User: How can a nanobody grip a largely helical surface where exposed leucine and phenylalanine side chains lie beside charged ones? The target is an IraD/Gp25-like domain-containing protein from Tessaracoccus.

Target: MSIVSRPAPAQPVRAPRQALSLAGAVVETILGRRPLHQLRPHLSGHAFLSLARYVEDPHLRRAAIRRVRSQMPTERAVEASVTLDLDGRALTCVLRLDVRRGAWRCTHLTVLTPLGAVAA

Starting nanobody: ELQLVESGGGLVQAGGSLTVSCAASGRTGILLVRGWSRQAPGKERELVAVILYSGSIYYADTVKGRFTISRDNAKNTLYLQMNSLKPEDTAMYYCAAIAADPGGKIYWGQGTQVTVSG

Computed backbone of the complex, before any changes:
């Protein structure tokens, strides 16, 4: 689906640097480039459990970042989509980040295909 | 389906100790992540401790040094040993697990109440 991102009404801030840096750090952790413990204060409990699951999947460590896209569904939220290249296949890492009291946290994290998907 | 049942909660005096347990049943597959969260009335659920399949362990700062997470894989049981308990540790304690299934669903128990008096 090639839904072109439409111009939104004027918004105060497009995806802040803090949110994009956090999204990058989460993906680096999935790729084995950053230790999991560094992310703990920056994720909700649910997102941390999800990140921990992906860290336990060694196949994702071979992936490379291909593209990052983001949008702000509200003034206090960022949705990021990170396309990963793994063995010639494209995987999508979807993150939700929310701000509370000036601090951004990742509140949801999903990689759409590979965890647990080993053919018998 | 995977089912988690917590037990071992109760009333304890400040400074005391208590161990809560979480028995997993139903599915006996690999559990990639297991952990404990807690929720006091009127507050958000707080992640307390996590143990990964690899054995790596993480604690919330508020419990580090006082709480110990451990597991007995033969019994499919997770433990949280809580020492030096404080009134602010009063909460419903929930067990969580993520199996190796493709959906990555987080399974939750129904909780066990820990109340610290004094």
């Amino acid at each position: 689906m090639s839904i072109v991102s439409r111009p939104a009404p004027a918004q105060p801030v497009r995806a802040p640097r803090q949110a994009l840096s956090l999204a990058g750090a989460v993906v680096e952790t999935i790729l084995g480039r950053r230790p999991l413990h560094q992310l703990r204060p920056h994720l909700s409990g649910h997102a941390f459990l999800s990140l921990a699951r992906y860290v336990e999947d060694p196949h994702l460590r071979r992936a490379a970042i291909r593209r990052v896209r983001s949008q702000m569904p509200t003034e206090r939220a960022v949705e990021a989509s990170v396309t990963l290249d793994l063995d010639g296949r494209a995987l999508t890492c979807v993150l939700r980040l929310d701000v509370r009291r000036g601090a951004w946290r990742c509140t949801h994290l999903t990689v759409l295909t590979p965890l647990g998907a080993v053919a018998a | 389906e995977l089912q988690l049942v917590e037990s071992g909660g109760g009333l304890v005096q400040a400074g005391g100790s208590l161990t809560v347990s979480c028995a997993a049943s139903g599915r006996t597959g690999i559990l990639l992540v297991r952990g404990w969260s807690r929720q006091a009335p009127g507050k958000e659920r707080e992640l307390v401790a996590v143990i990964l399949y690899s054995g790596s362990i993480y604690y919330a700062d508020t419990v580090k040094g006082r709480f110990t997470i451990s597991r007995d894989n033969a019994k499919n049981t997770l433990y949280l040993q809580m020492n030096s308990l404080k009134p602010e540790d009063t909460a419903m304690y929930y067990c969580a697990a993520i199996a190796a299934d493709p959906g990555g669903k987080i399974y939750w128990g129904q909780g066990t109440q820990v109340t610290v008096s004094g």

Expert: It has to cover the greasy groups while leaving the charges water or polar partners. All structures and binding changes here are predictions, not measurements. Numbering runs sequentially along each chain, without an antibody scheme, and each variant is compared with the baseline, the best design so far.

User: What is the expected outcome of p.Tyr58Arg in the binder?

Expert: Binding is likely much impaired. In CDR2, Tyr58 rests against target Leu36, His37 and Phe48. With arginine, no reliable bound arrangement emerges, so the new contacts are unknown. A flexible, charged chain is presumably a poor substitute for a ring on this mostly nonpolar patch.

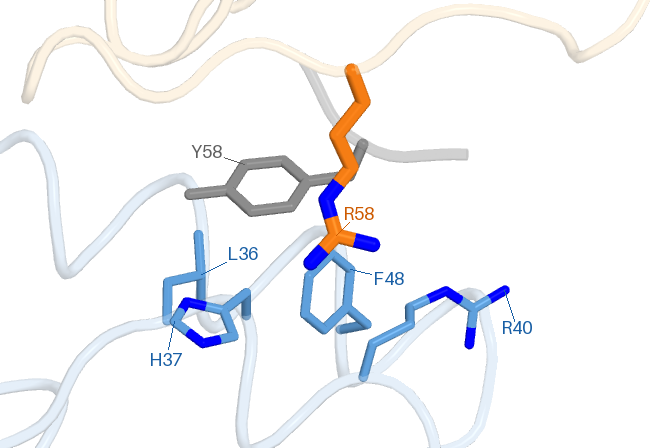
The p.Tyr58Arg site, with the old side chain gray, the new one orange, and target Leu36, His37, Arg40 and Phe48 blue. Only one of the repeated predictions is pictured each time, with dashes for its possible hydrogen bonds; a bond that most other predictions lack is treated as absent in the text.

User: How does p.Tyr59Asp look for binding?

Expert: Poor; predicted binding deteriorates sharply. This CDR2 tyrosine hydrogen-bonds to target Arg40 through its backbone, and the variant cannot be placed with confidence. Aspartate has the same backbone, so the cause may be losing a ring that supports the nanobody's local structure.

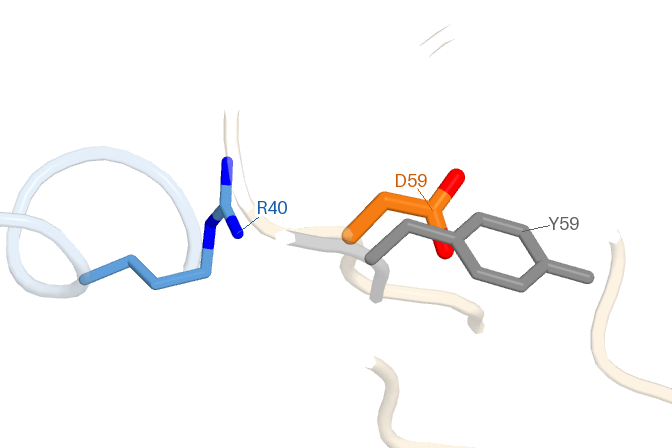
The p.Tyr59Asp site with target Arg40.

User: Would you expect p.Ala99Pro to destabilise the complex?

Expert: No, it is likely stabilised, and this variant becomes the baseline. Ala99 in CDR3 has no lasting target contact, while proline just grazes target Arg53. Binder Leu32 also gains contact with target Glu56. Proline restricts the backbone and may hold the loop in a suitable shape.

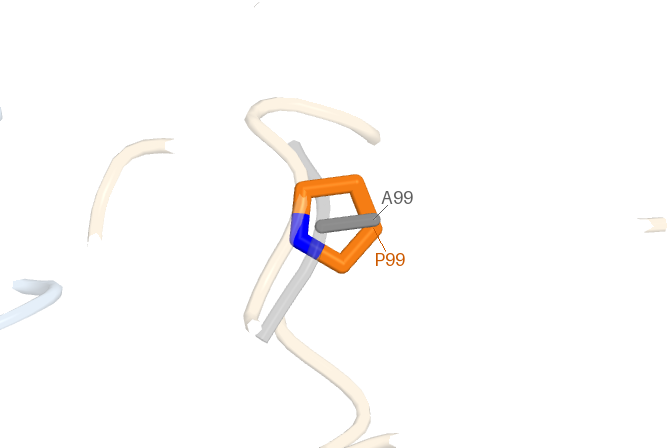
A close-up of p.Ala99Pro.

User: What is expected of p.Ser56Lys against that baseline?

Expert: Binding is likely improved, so Lys56 is carried forward too. Neither residue at this CDR2 position engages the target consistently, which leaves the gain unexplained by contacts.

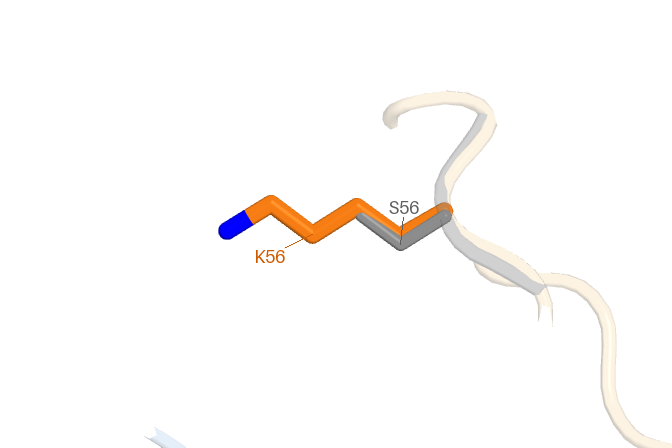
A close-up of p.Ser56Lys.

User: How does p.Ala96Gly look?

Expert: Poor, with a large predicted loss. Ala96, at the base of CDR3, brushes target Leu49. Glycine gives that up, binder Val50 parts from target Phe48, and the backbone bond from binder Ala100 to target Arg53 disappears. Removing the methyl group may loosen the surrounding binding surface.

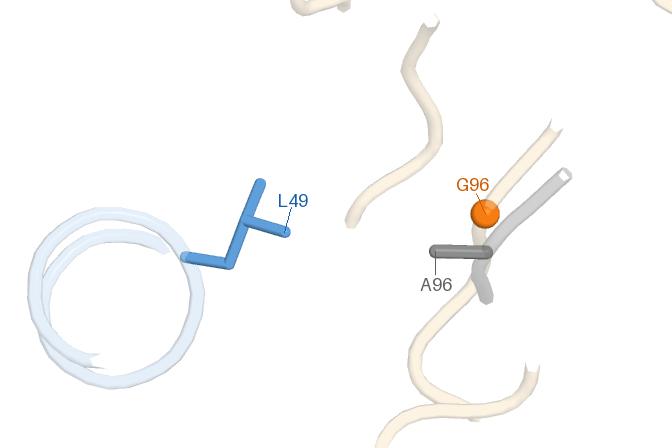
The p.Ala96Gly site with target Leu49.

User: Would p.Tyr53Phe destabilise the complex?

Expert: Yes, it is likely destabilised. Both residues at this CDR2 position make a backbone hydrogen bond to target Glu56, so the contacts do not reveal why removing the hydroxyl costs anything.

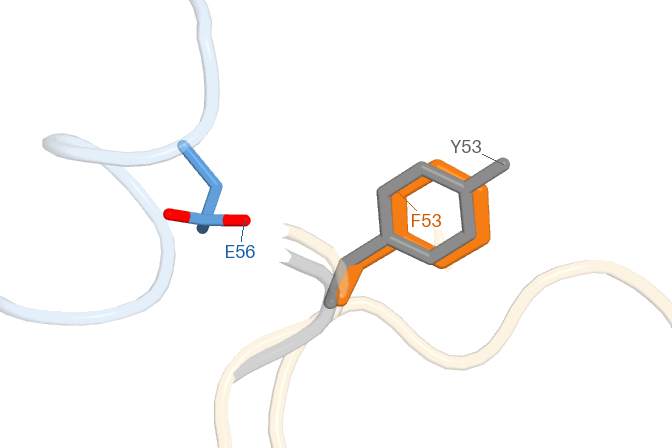
The p.Tyr53Phe site with target Glu56.

User: What is the expected outcome of p.Ile98Val?

Expert: Binding is likely improved, and Val98 joins the baseline. Isoleucine in CDR3 lies against target Leu49 and Arg53; the smaller valine keeps only Arg53, while binder Pro102 gains contact with target Val118. Trimming the side chain may let the loop settle more comfortably.

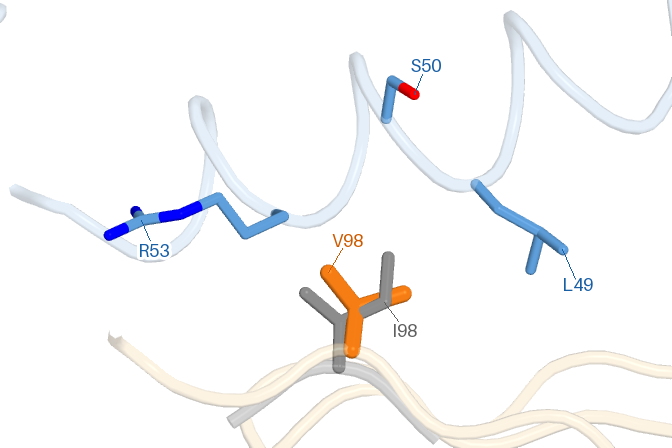
The p.Ile98Val site with target Leu49, Ser50 and Arg53.

User: How does p.Gly103Gln look for binding?

Expert: Unremarkable, with predicted binding about unchanged, so glycine stays. Its backbone hydrogen bond to target Thr110 goes, as does the contact of binder Pro102 with target Val118, and glutamine finds no regular partner. These CDR3 contacts seem to contribute little.

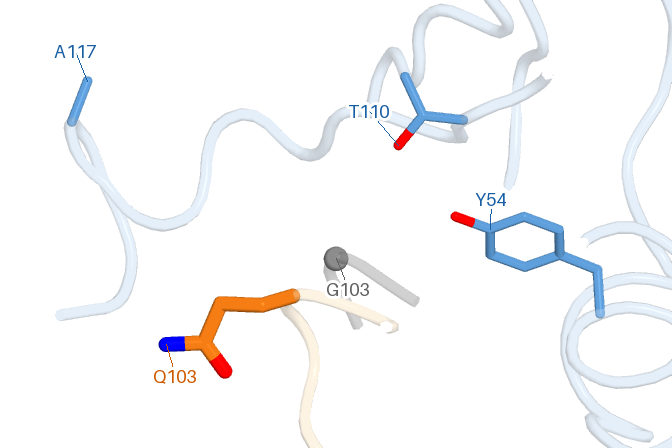
The p.Gly103Gln site with target Tyr54, Thr110 and Ala117.

User: Would you expect p.Tyr58Phe to destabilise the complex?

Expert: No, stability likely stays about the same, and the baseline keeps tyrosine. Phenylalanine covers the same target residues, Leu36, His37 and Phe48. Together with the arginine variant, this suggests that the ring matters here and the hydroxyl is dispensable.

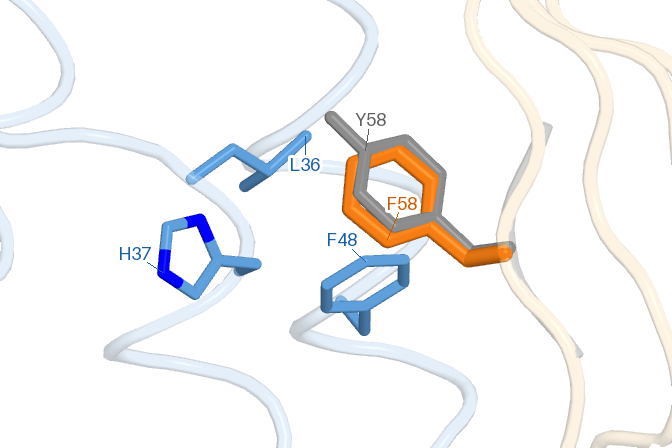
The p.Tyr58Phe site with target Leu36, His37 and Phe48.

User: How should p.Ser54Asn compare with the baseline?

Expert: Binding is likely much impaired. Ser54 in CDR2 hydrogen-bonds to target Glu56 through both backbone and side chain. Asparagine still touches and bonds to that glutamate, but the backbone bonds from binder positions 53 and 54 vanish, along with binder Pro102's contact with target Val118. The larger side chain probably displaces the carboxylate from the loop backbone.

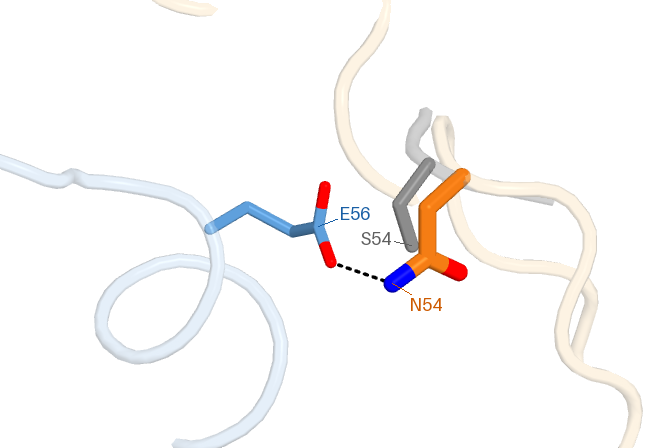
The p.Ser54Asn site with target Glu56.

User: How does p.Tyr53Arg look?

Expert: Predicted binding is much the same, and tyrosine stays. The backbone bond to target Glu56 persists, with no salt bridge added, while binder Pro102 leaves target Val118. Since arginine is tolerated and phenylalanine fares worse, this position may prefer a side chain with a polar end.

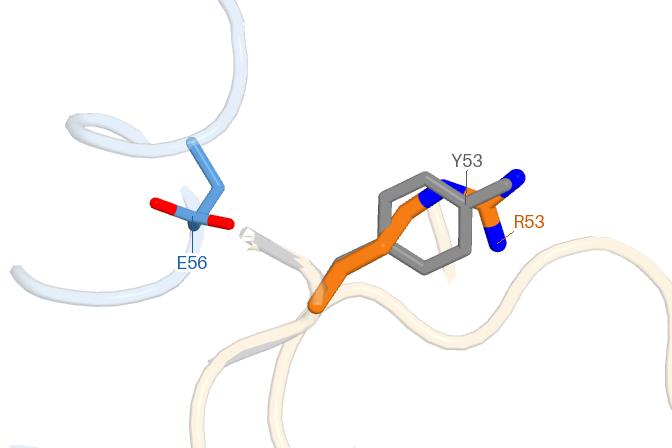
The p.Tyr53Arg site with target Glu56.

User: Would p.Leu52Asn destabilise the complex?

Expert: Yes, it is likely destabilised severely. Leu52 in CDR2 sits against target Glu56. Asparagine keeps that contact and adds a hydrogen bond, yet binder Tyr53 loses its backbone bond to the glutamate, and binder Pro102 loses target Val118. Leucine's shape may position the loop in a way that a new polar bond cannot replace.

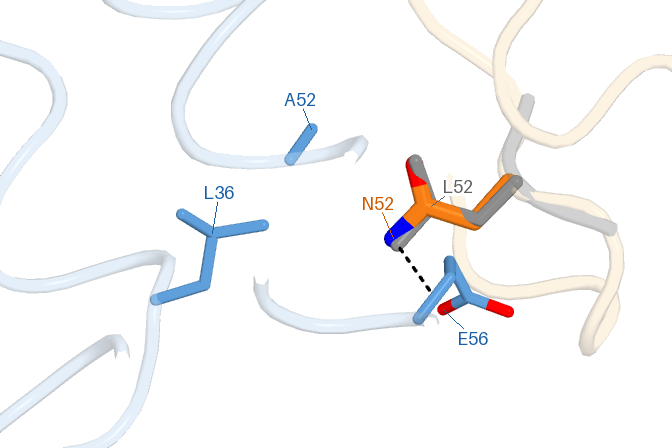
The p.Leu52Asn site with target Leu36, Ala52 and Glu56.

User: What is the expected outcome of p.Leu52Tyr?

Expert: Binding is likely far weaker. Where leucine fits against target Glu56, tyrosine yields no trustworthy model of the complex. The ring may be too bulky, so both substitutions here point toward a medium-sized nonpolar residue.

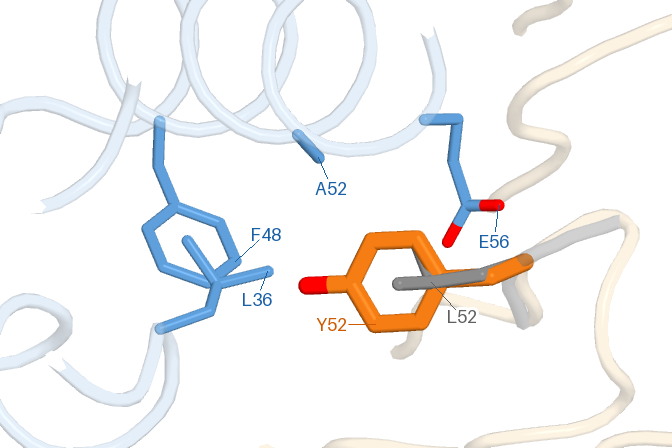
The p.Leu52Tyr site with target Leu36, Phe48, Ala52 and Glu56.

User: How does p.Arg27Phe look for binding?

Expert: Unremarkable; expected binding hardly moves, and the baseline stands. Neither side chain at this CDR1 position holds onto the target, which may explain the tolerance of such different chemistry. Binder Pro102 again loses target Val118, without evident cost.

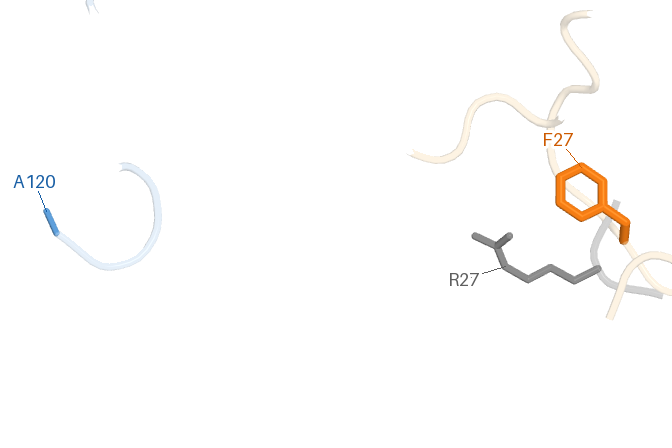
The p.Arg27Phe site with target Ala120.

User: Would you expect p.Gly104Trp to destabilise the complex?

Expert: No, stability likely remains similar, and glycine is retained. Gly104 in CDR3 skims target Ser50, Arg53 and Tyr54. Tryptophan instead leans on target Ala117, while binder Asp101 loses its backbone bond to target Arg53 and binder Pro102 leaves target Val118. The gain and losses may cancel.

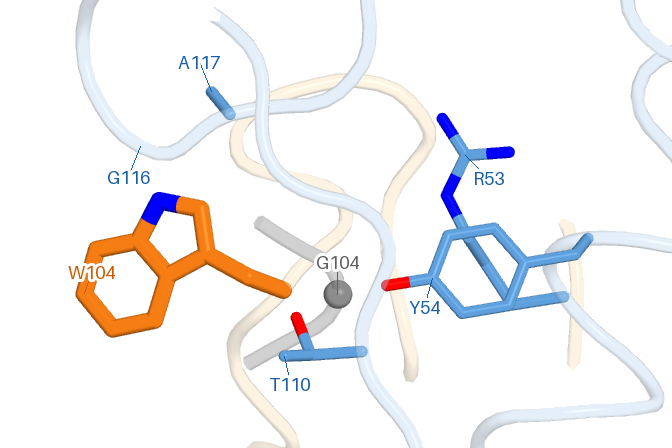
The p.Gly104Trp site with target Arg53, Tyr54, Thr110, Gly116 and Ala117.

User: How should p.Ile106Asn compare with the baseline?

Expert: Binding is likely much impaired. Ile106 in CDR3 covers target His46 and Leu49. Asparagine stays against target His46 and hydrogen-bonds to its backbone, its side chain and target Ser50, but abandons Leu49. The new bonds probably cannot repay the lost hydrophobic contact and the cost of stripping water from an amide. Binder Pro102 also loses target Val118, though neutral variants share that loss.

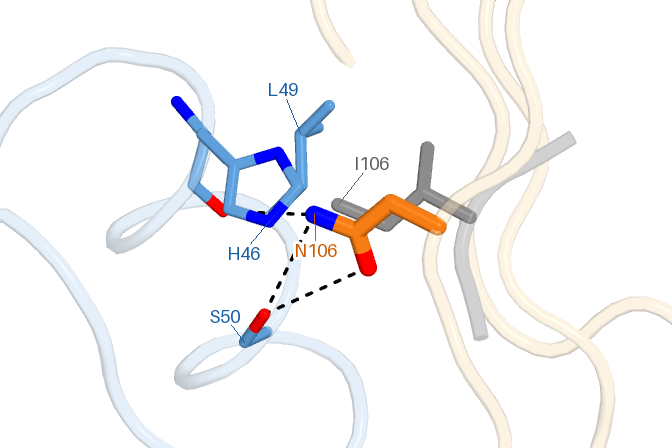
The p.Ile106Asn site with target His46, Leu49 and Ser50.

User: How does p.Ala100Ser look?

Expert: Predicted binding is essentially unchanged, so alanine stays. Both residues bond to target Arg53 through the CDR3 backbone, an interaction that seems indifferent to the added hydroxyl.

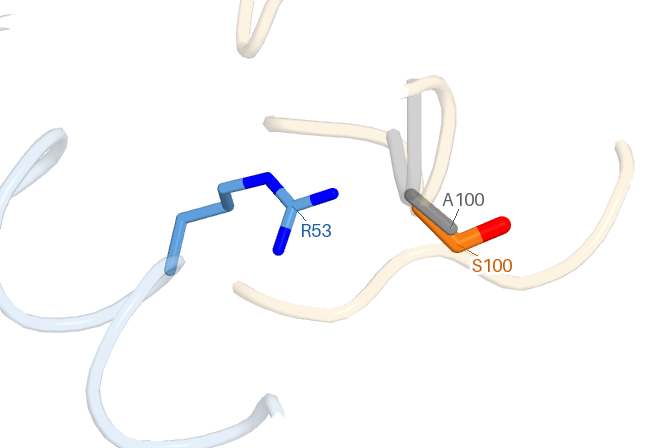
The p.Ala100Ser site with target Arg53.

User: Which design comes out best overall?

Expert: The one combining p.Ser56Lys, p.Ile98Val and p.Ala99Pro. It is predicted to bind far better than the starting nanobody, with a confidently modelled interface.

Its sequence: ELQLVESGGGLVQAGGSLTVSCAASGRTGILLVRGWSRQAPGKERELVAVILYSGKIYYADTVKGRFTISRDNAKNTLYLQMNSLKPEDTAMYYCAAVPADPGGKIYWGQGTQVTVSG

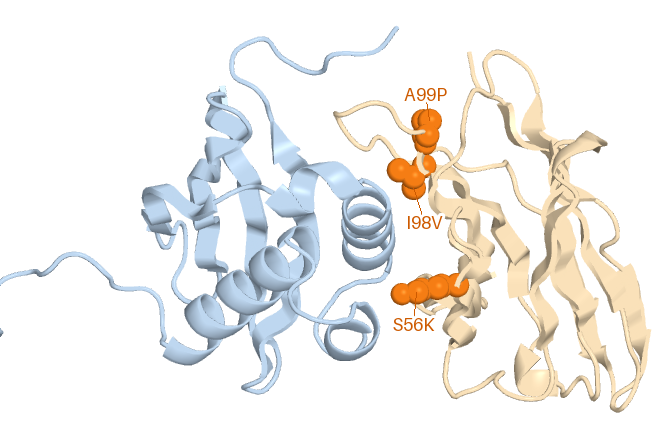
The whole final complex, with the target pale blue, the binder pale orange, and the side chains from p.Ser56Lys, p.Ile98Val and p.Ala99Pro as orange spheres.

User: What does this target want from a binder?

Expert: The predictions favor nonpolar cover around target Phe48 and Leu49. The binder supplies it with tyrosine or phenylalanine at 58 and a hydrophobic residue such as isoleucine at 106, alongside Leu47, Val50 and Trp108. Those last positions are untested, as is the salt bridge from binder Glu44 to target Arg100.

At the helix's charged residues, they favor well-placed backbone. Target Glu56 is held by CDR2, which does best with leucine at 52, polar-ended tyrosine or arginine at 53, and small serine at 54. Target Arg53 meets binder Leu32, Val33 and Val98 and the backbone of binder positions 100 and 101. Valine is preferred to isoleucine at 98, and binder Pro99 and Lys56 help despite little or no direct contact. Binder positions 27, 100, 103 and 104 tolerate the substitutions tried.

In the binder, the predictions argue against arginine at 58, aspartate at 59, glycine at 96, tyrosine at 52, and asparagine at 52, 54 or 106, where side-chain hydrogen bonds come at the expense of backbone bonds or hydrophobic cover.